# Designing a minibinder against FAM72A

The target is FAM72A from Lophotrochozoa, possibly just one domain of the protein. Its site includes a strand that can pair with a binder backbone, a neighbouring nonpolar patch, and short helices and loops on either side.

Target sequence: MPEKDVLPTFENKRVVELTCKFCGNVVCDRGMKAILLADAAVELYSTDLPPADSVALINASYQTEKCKCRIKDIACLGCGNVVGYTVVQPCRLCLESCNNGHFWMFLSQGVDAMDRVDHTGTSILLWGQLQLEEARLREKRSDFSLECCR

The 92-residue starting binder: GRRSASASFEWNGMELTATLVQDAETGEIVDAALEAEDDEPVVSFHPEGPLHVVFIIDRDEDDPNIYTVIVIFIDADGNEYETEELTVEFEN

A model of the two together, with the target as the first chain:
């Protein structure tokens, strides 16, 4: 999937790594803490891209009764426990919402979160820095490979 | 660069902040979002009943640093609830 630009309002939010509370596997390396608008007591972590190779979408998809969004549960590949949900087919209104643009949600009851640090190791990684940080990591690995081959 | 300005309001017992982000050179609004207390993002998607958010944003005719914002909440049944008009002012 193509990388998505972070919306400007969320550039200063911290990036978290999410691990499964049941088995400790990493289920997402780019989470954003959030609160469910419909129920402020519900805390969760959202992300912009499908977590690669760490989760599975399970059970039949289902629709919300009113808005016709199609949703699937997210399960940890390490243990099979459900840790969240994703909107696999949003309706037009949900696509046009002014939220953070994330369609992947992990429930705080199913995951633990830890702040990630940037390339210097001294600062908390922020969402506005994420695209640049990933580019630096790719470039640094390329430089290391060249040095090792000399 | 970019700059931001905000206005707060209460909705359903929760204090929310509407933030506008502007490209300072063009004057274009490039983002609008809601945050809860302590600058926490909100999400609308709940499997049993999402709550959607729509912004209506107008720039003041006389002062280009002033915008009016109406926030519209749309529940899973399609009912719409709009806020009073909020005033958002960018600083010079």
């Amino acid at each position: 999937m193509p990388e998505k630009d972070v919306l400007p309002t969320f550039e200063n939010k911290r990036v978290v790594e999410l691990t499964c509370k049941f088995c400790g596997n990493v289920v997402c390396d780019r989470g954003m803490k959030a609160i469910l608008l419909a129920d402020a007591a519900v805390e969760l972590y959202s992300t912009d891209l499908p977590p690669a190779d760490s989760v599975a979408l399970i059970n039949a998809s289902y629709q919300t009764e009113k808005c016709k969004c199609r949703i699937k549960d997210i399960a940890c590949l390490g243990c099979g426990n459900v840790v969240g949900y994703t909107v696999v087919q949003p309706c037009r209104l949900c696509l046009e919402s002014c939220n953070n643009g994330h369609f992947w949600m992990f429930l705080s009851q199913g995951v633990d979160a830890m702040d990630r640090v940037d390339h210097t190791g001294t600062s908390i990684l922020l969402w506005g820095q994420l695209q640049l940080e990933e580019a630096r990591l790719r470039e640094k690995r390329s430089d290391f490979s060249l040095e090792c081959c000399r | 660069g970019r700059r931001s300005a905000s206005a707060s309001f209460e909705w359903n017992g929760m204090e929310l902040t509407a933030t506008l982000v502007q490209d300072a050179e063009t004057g274009e609004i490039v983002d609008a979002a809601l945050e809860a207390e302590d600058d926490e993002p909100v999400v609308s998607f709940h499997p049993e009943g999402p709550l959607h958010v729509v912004f209506i944003i107008d720039r003041d005719e006389d002062d280009p640093n002033i915008y009016t914002v109406i926030v519209i909440f749309i529940d899973a049944d399609g009912n719409e609830y709009e806020t009073e008009e909020l005033t958002v002012e960018f600083e010079n």

All structures and binding outcomes here are computed predictions, and none comes from an assay. Each variant is built on the working design, the best so far, and compared with it.

## Strand 3 and the contacts around target Leu37

The first variant is D31E/A32R. Binder Asp31 packs on target Pro8 and hydrogen-bonds to Thr9, while binder Ala32 has no steady contact. The pair is predicted to improve binding and joins the working design. Glu31 rests on target Leu7 and Pro8, Arg32 grazes target Cys98 and Asn99, and binder Val53 gains a backbone hydrogen bond to target Ser97. Longer reach may help, though neither change can be credited alone.

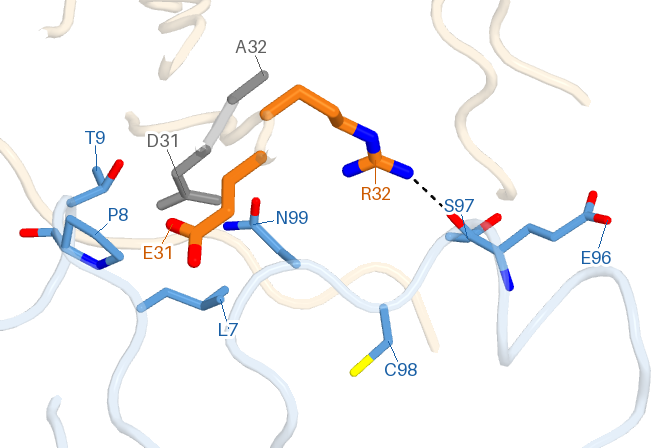
D31E/A32R near target Leu7, Pro8, Thr9, Cys98 and Asn99, with old side chains gray, new ones orange and target residues blue. These views use one predicted model apiece and draw its polar contacts as dashes; a bond that most other predictions lack is treated as absent in the text.

In D39E/L51M, the outgoing Asp39 has a backbone hydrogen bond with target Lys13, and Leu51 lies against target Leu37 and Ala38. This variant weakens predicted binding to the target. Met51 keeps both partners, but Glu39 only brushes the lysine, so the lost bond is a plausible cause.

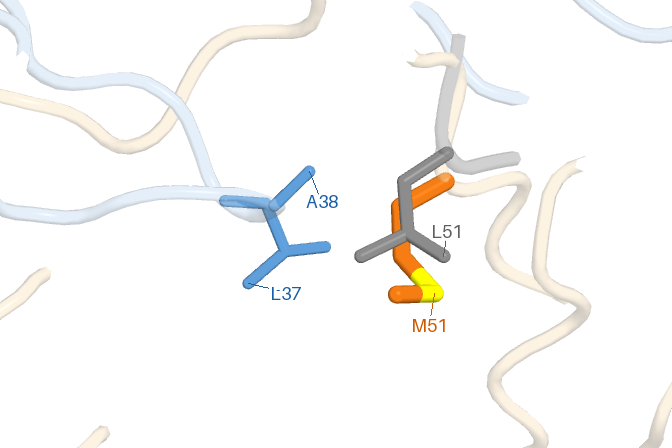
L51M beside target Leu37 and Ala38.

A33V/V53I enlarges Ala33, which sits on target Thr9 and Phe10, and Val53, whose backbone bonds to target Ser97. In the prediction, it seems to hurt binding. Ile53 adds target Leu37, but Val33 loses Thr9 and binder His52 comes away from Ser97. These positions may have little spare room.

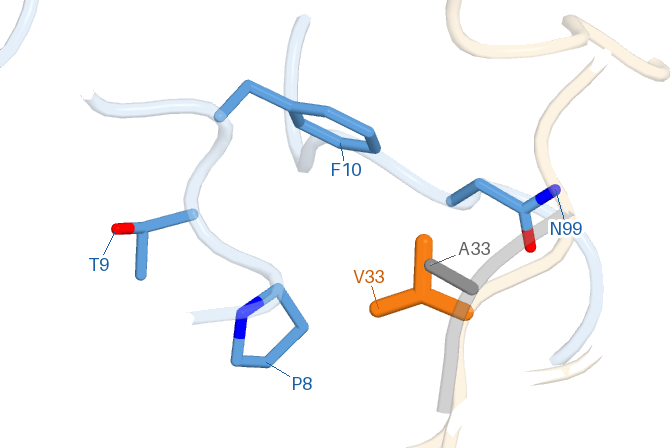
A33V with target Pro8, Thr9, Phe10 and Asn99.

## The central loop and its flanking strands

F45P removes a binder ring that packs on target Cys69, Ile71, Tyr85, Val87 and Cys94. With F45P applied, modelled binding is reduced. Pro45 keeps the backbone hydrogen bond to Tyr85 but packs only on target Phe103. In this setting, the smaller residue probably leaves the nonpolar patch poorly covered.

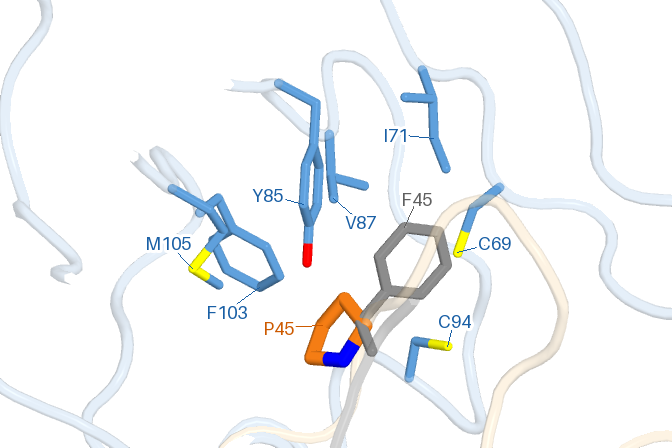
F45P among target Cys69, Ile71, Tyr85, Val87, Cys94 and Phe103.

L34Y/V43L/P47M alters three interface residues. The Leu34 backbone bonds to target Asn99. Val43 pairs its backbone with target Ile35 and Leu37 and packs on Leu44 and Met105, while Pro47 rests on target Ile71 and Tyr85. The variant is predicted to weaken binding greatly. The binder finds no reliable placement, so there are no new contacts to interpret.

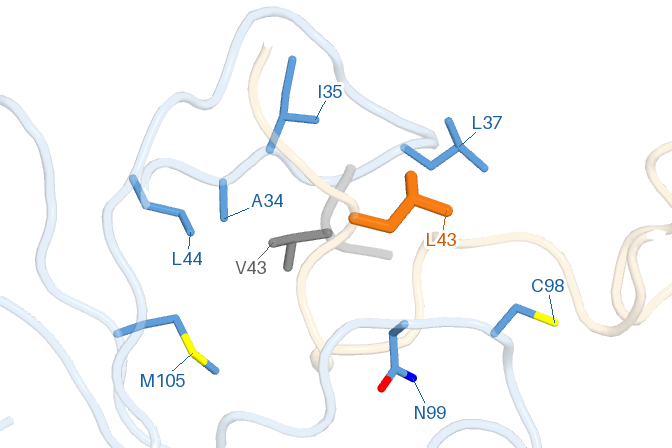
V43L with target Ile35, Leu37, Leu44 and Met105.

L34Y/E40Y/P50E again replaces Leu34. It also replaces Glu40, which packs on target Lys33 and Ile35 and forms a salt bridge with the lysine, and Pro50, which touches target Cys67. It sharply weakens computed binding to the target. The arrangement of the complex is again uncertain. The shared L34Y is a suspect, but neither variant isolates it.

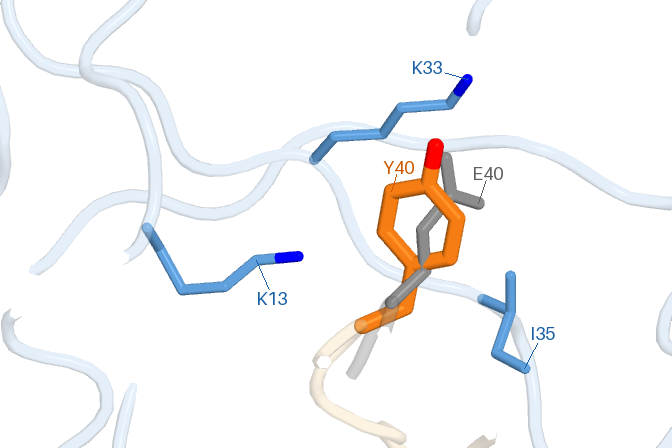
E40Y near target Lys13, Lys33 and Ile35.

R2E/G49L/L51R changes Arg2 on target Pro8, Gly49 at the fringe of target Ala38, and Leu51 on target Leu37 and Ala38. The prediction suggests that this hurts binding badly. Leu49 now packs on Ala38, but Glu2 hardly reaches Pro8 and Arg51 has no lasting partner. Putting a charge where leucine covered a nonpolar surface is a likely contributor.

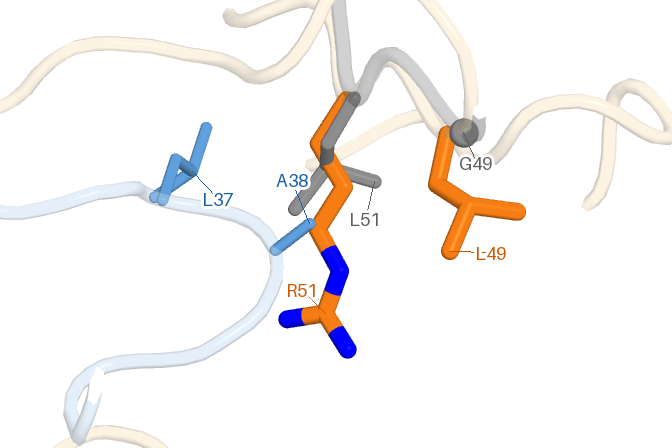
L51R and G49L beside target Leu37 and Ala38.

## Strands 3 and 4 along the target's edge

E31D/R32Q/E40V replaces Glu31 on target Leu7 and Pro8, Arg32 with its glancing contacts, and Glu40 with its salt bridge to target Lys33. With these applied, predicted binding is roughly maintained, and the working design stays as it is. Asp31 hydrogen-bonds to target Thr9, Gln32 skims target Cys98, and Val40 packs on target Lys33, Ala34 and Ile35. Nonpolar packing may be able to stand in for the salt bridge, although the changes could be offsetting one another.

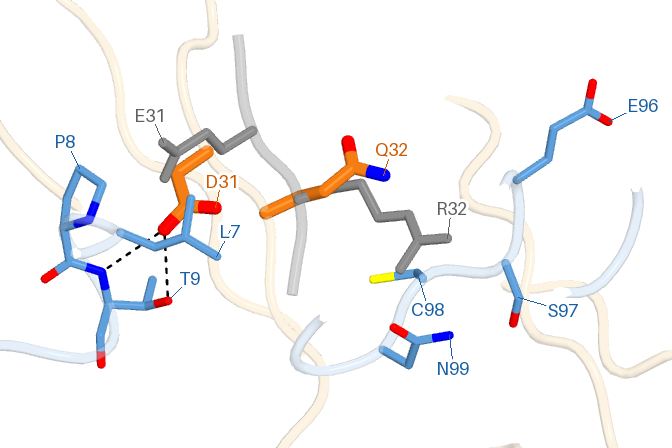
E31D/R32Q with target Leu7, Pro8, Thr9, Cys98 and Asn99.

V42L/F73Y changes two binder residues that pack on target Leu37. The Val42 backbone also bonds to target Asn99. The pair is expected to weaken binding. Both new side chains still meet Leu37, and Leu42 adds target Ile35, but the Asn99 bond disappears. The extra packing may not make up for it.

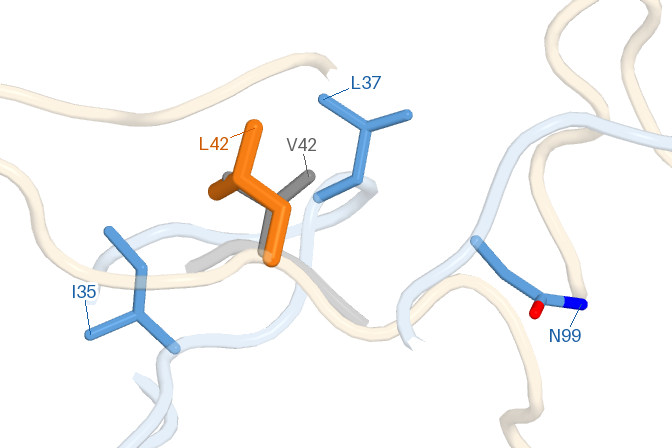
V42L with target Ile35, Leu37 and Asn99.

Next comes L34Y alone, at the binder leucine whose backbone bonds to target Asn99. It greatly weakens predicted binding to the target. Tyr34 keeps that bond, packs on target Leu37 and Ser97, and hydrogen-bonds to the Ser97 backbone. However, the binder shifts: its Glu35 loses a salt bridge to target Lys13, and its Ala33 and Glu40 leave target Thr9 and Lys33, respectively. The ring probably wedges the binder out of position, which could also explain both earlier variants containing it.

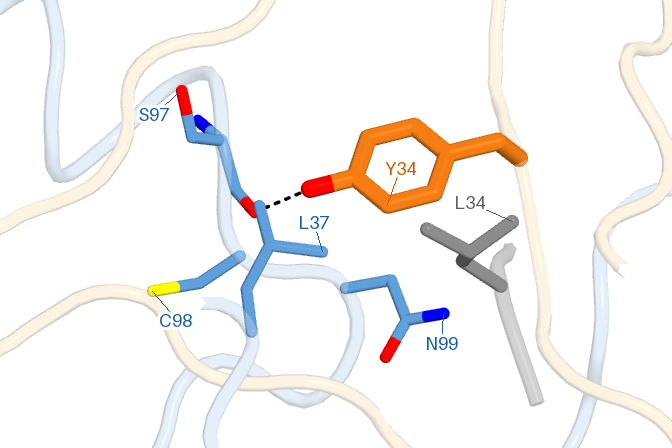
L34Y with target Leu37, Ser97, Cys98 and Asn99.

R2Y/E40I/F45P replaces Arg2 on target Pro8, Glu40 on target Lys33 and Ile35, and Phe45 on the nonpolar patch. As modelled, it seems to help binding, and all three changes are carried forward. Tyr2 stays on Pro8, and Ile40 covers target Lys33, Ala34 and Ile35. Pro45 now reaches target Val87 and Met105 as well as Phe103. Since F45P alone scores as a loss, its companions may either outweigh its cost or help the proline settle differently.

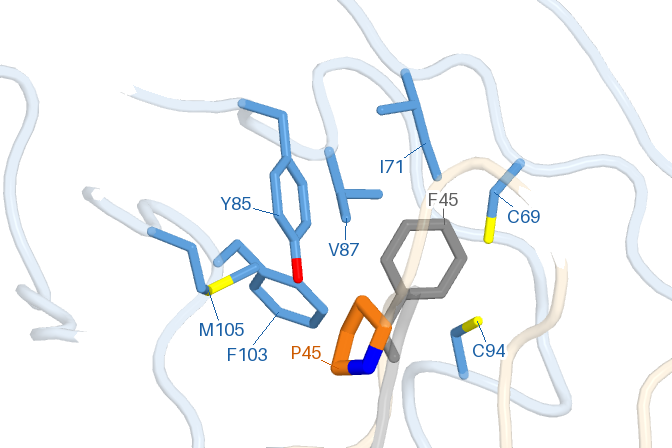
F45P with target Tyr85, Val87, Phe103 and Met105.

W11Y/E31D changes Trp11, which just grazes target Leu37, and Glu31, which in this working design packs on target Leu7, Pro8 and Thr9 and hydrogen-bonds to Thr9. With the pair applied, binding is predicted to be reduced. Asp31 keeps all those interactions, and Tyr11 has no steady contact. The contacts do little to explain this result.

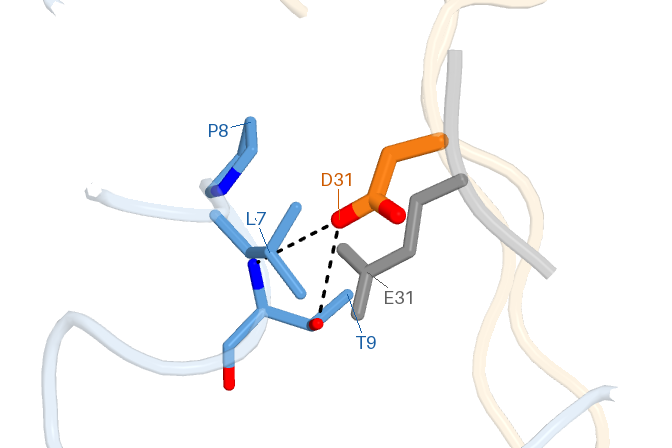
E31D beside target Leu7, Pro8 and Thr9.

## The central loop and strand 5

E31F/P45W/H52M replaces Glu31 at target Thr9, Pro45 on the nonpolar patch, and His52, which packs on target Leu93, Cys94 and Ser97 and hydrogen-bonds to the serine. It weakens predicted binding by a large margin. Phe31 meets target Leu7, Phe10 and Asn100, Trp45 adds Cys94, and Met52 keeps the histidine's packing. The hydrogen bonds from positions 31 and 52 vanish, however, and nonpolar bulk may be a poor substitute.

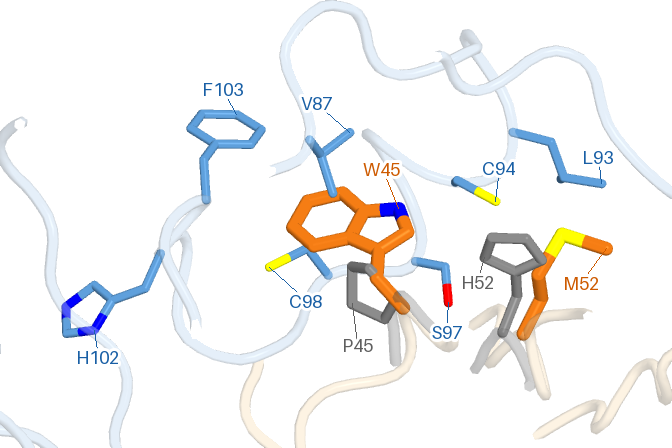
P45W and H52M with target Val87, Leu93, Cys94, Ser97 and Phe103.

P45V/P47M removes two loop prolines. Pro45 packs on target Val87, Phe103 and Met105, and Pro47 on target Tyr62, Ile71 and Tyr85. The pair is expected to weaken binding to the target substantially. Val45 trades Phe103 and Met105 for target Cys94 and Cys98, and Met47 loses Ile71. Proline restricts the backbone, so removing both may leave the loop less well shaped for this surface.

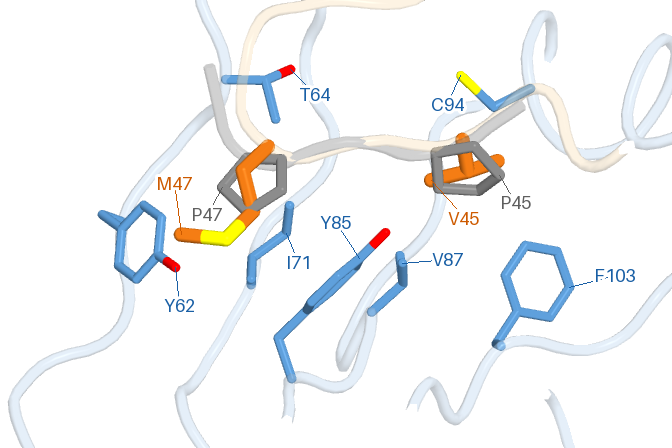
P45V/P47M among target Tyr62, Ile71, Tyr85, Val87, Cys94 and Phe103.

H46D changes a loop histidine that rests on target Leu36. In the model, it seems to help binding, and it enters the working design. Asp46 still touches Leu36, while its neighbours adjust. Binder Pro41 gains target Phe10, Val42 regains its backbone bond to target Asn99, and Val43 reaches target Met105, though a few other contacts lapse. Aspartate often stabilizes turns, so the benefit may come through loop shape.

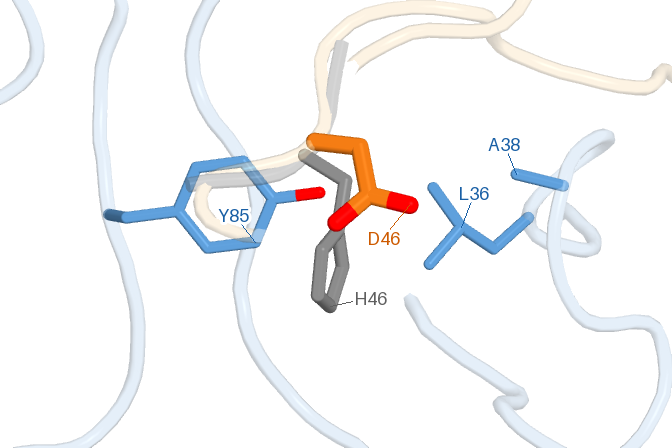
H46D with target Leu36, Ala38 and Tyr85.

A33I/I40L/V53N replaces Ala33 on target Thr9 and Phe10, Ile40 on target Lys33, Ala34 and Ile35, and Val53, with its backbone bond to target Ser97. With these applied, computed binding is reduced. Ile33 keeps its partners, and Asn53 adds packing on target Leu37 and Ser97 and a bond to the serine backbone. But Leu40 retains only Lys33, and binder Glu31 loses part of its hold on Thr9. Those losses probably outweigh the gains.

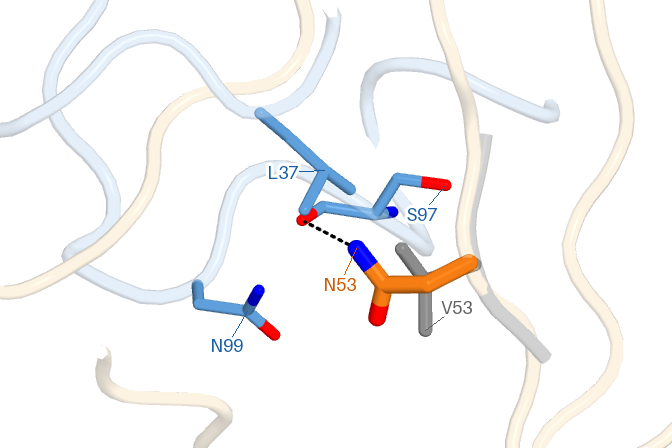
V53N with target Leu37, Ser97 and Asn99.

## The whole interface

The best design is the H46D variant, which carries R2Y/D31E/A32R/E40I/F45P/H46D. It is predicted to bind far better than the starting design, with a confidently modelled interface.

Final sequence: GYRSASASFEWNGMELTATLVQDAETGEIVERALEAEDDIPVVSPDPEGPLHVVFIIDRDEDDPNIYTVIVIFIDADGNEYETEELTVEFEN

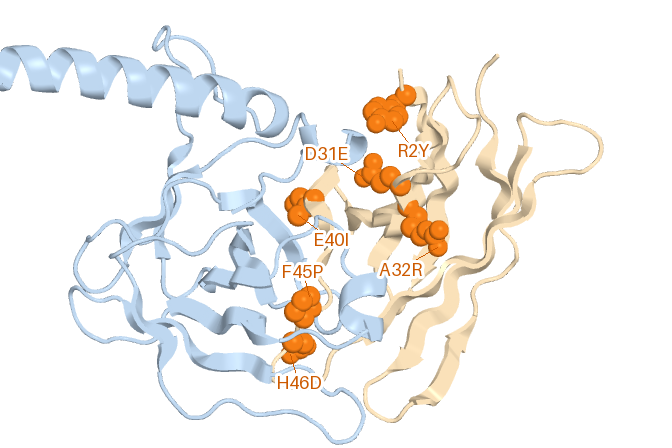
The final complex, with the target pale blue, the binder pale orange and side chains that differ from the start as orange spheres.

The predictions favor a binder strand that pairs with target Ile35 and Leu37 through the backbones of binder Pro41 and Val43. Binder Ile40, branched and nonpolar, covers target Lys33 to Ile35, while Val42, Leu51 and Phe73 surround target Leu37. In the loop, the favored combination is Pro45 against target Val87, Phe103 and Met105, Asp46 beside target Leu36, and Pro47 on target Tyr62 and Tyr85. Pro45 is favored only in the company of other changes.

At the margins, the predictions favor an acidic residue at binder position 31 to hydrogen-bond with target Thr9, a small alanine at 33, and histidine at 52 against the target helix around Cys94. Binder Glu35 and Asp39 engage target Lys13.

The clearest change to avoid is tyrosine at binder position 34. Evidence from combined changes also argues against arginine at 51, larger residues at 33, wholly nonpolar side chains at 31 and 52, and removing both loop prolines. Added contacts repeatedly accompany weaker predicted binding when they come at the expense of existing ones.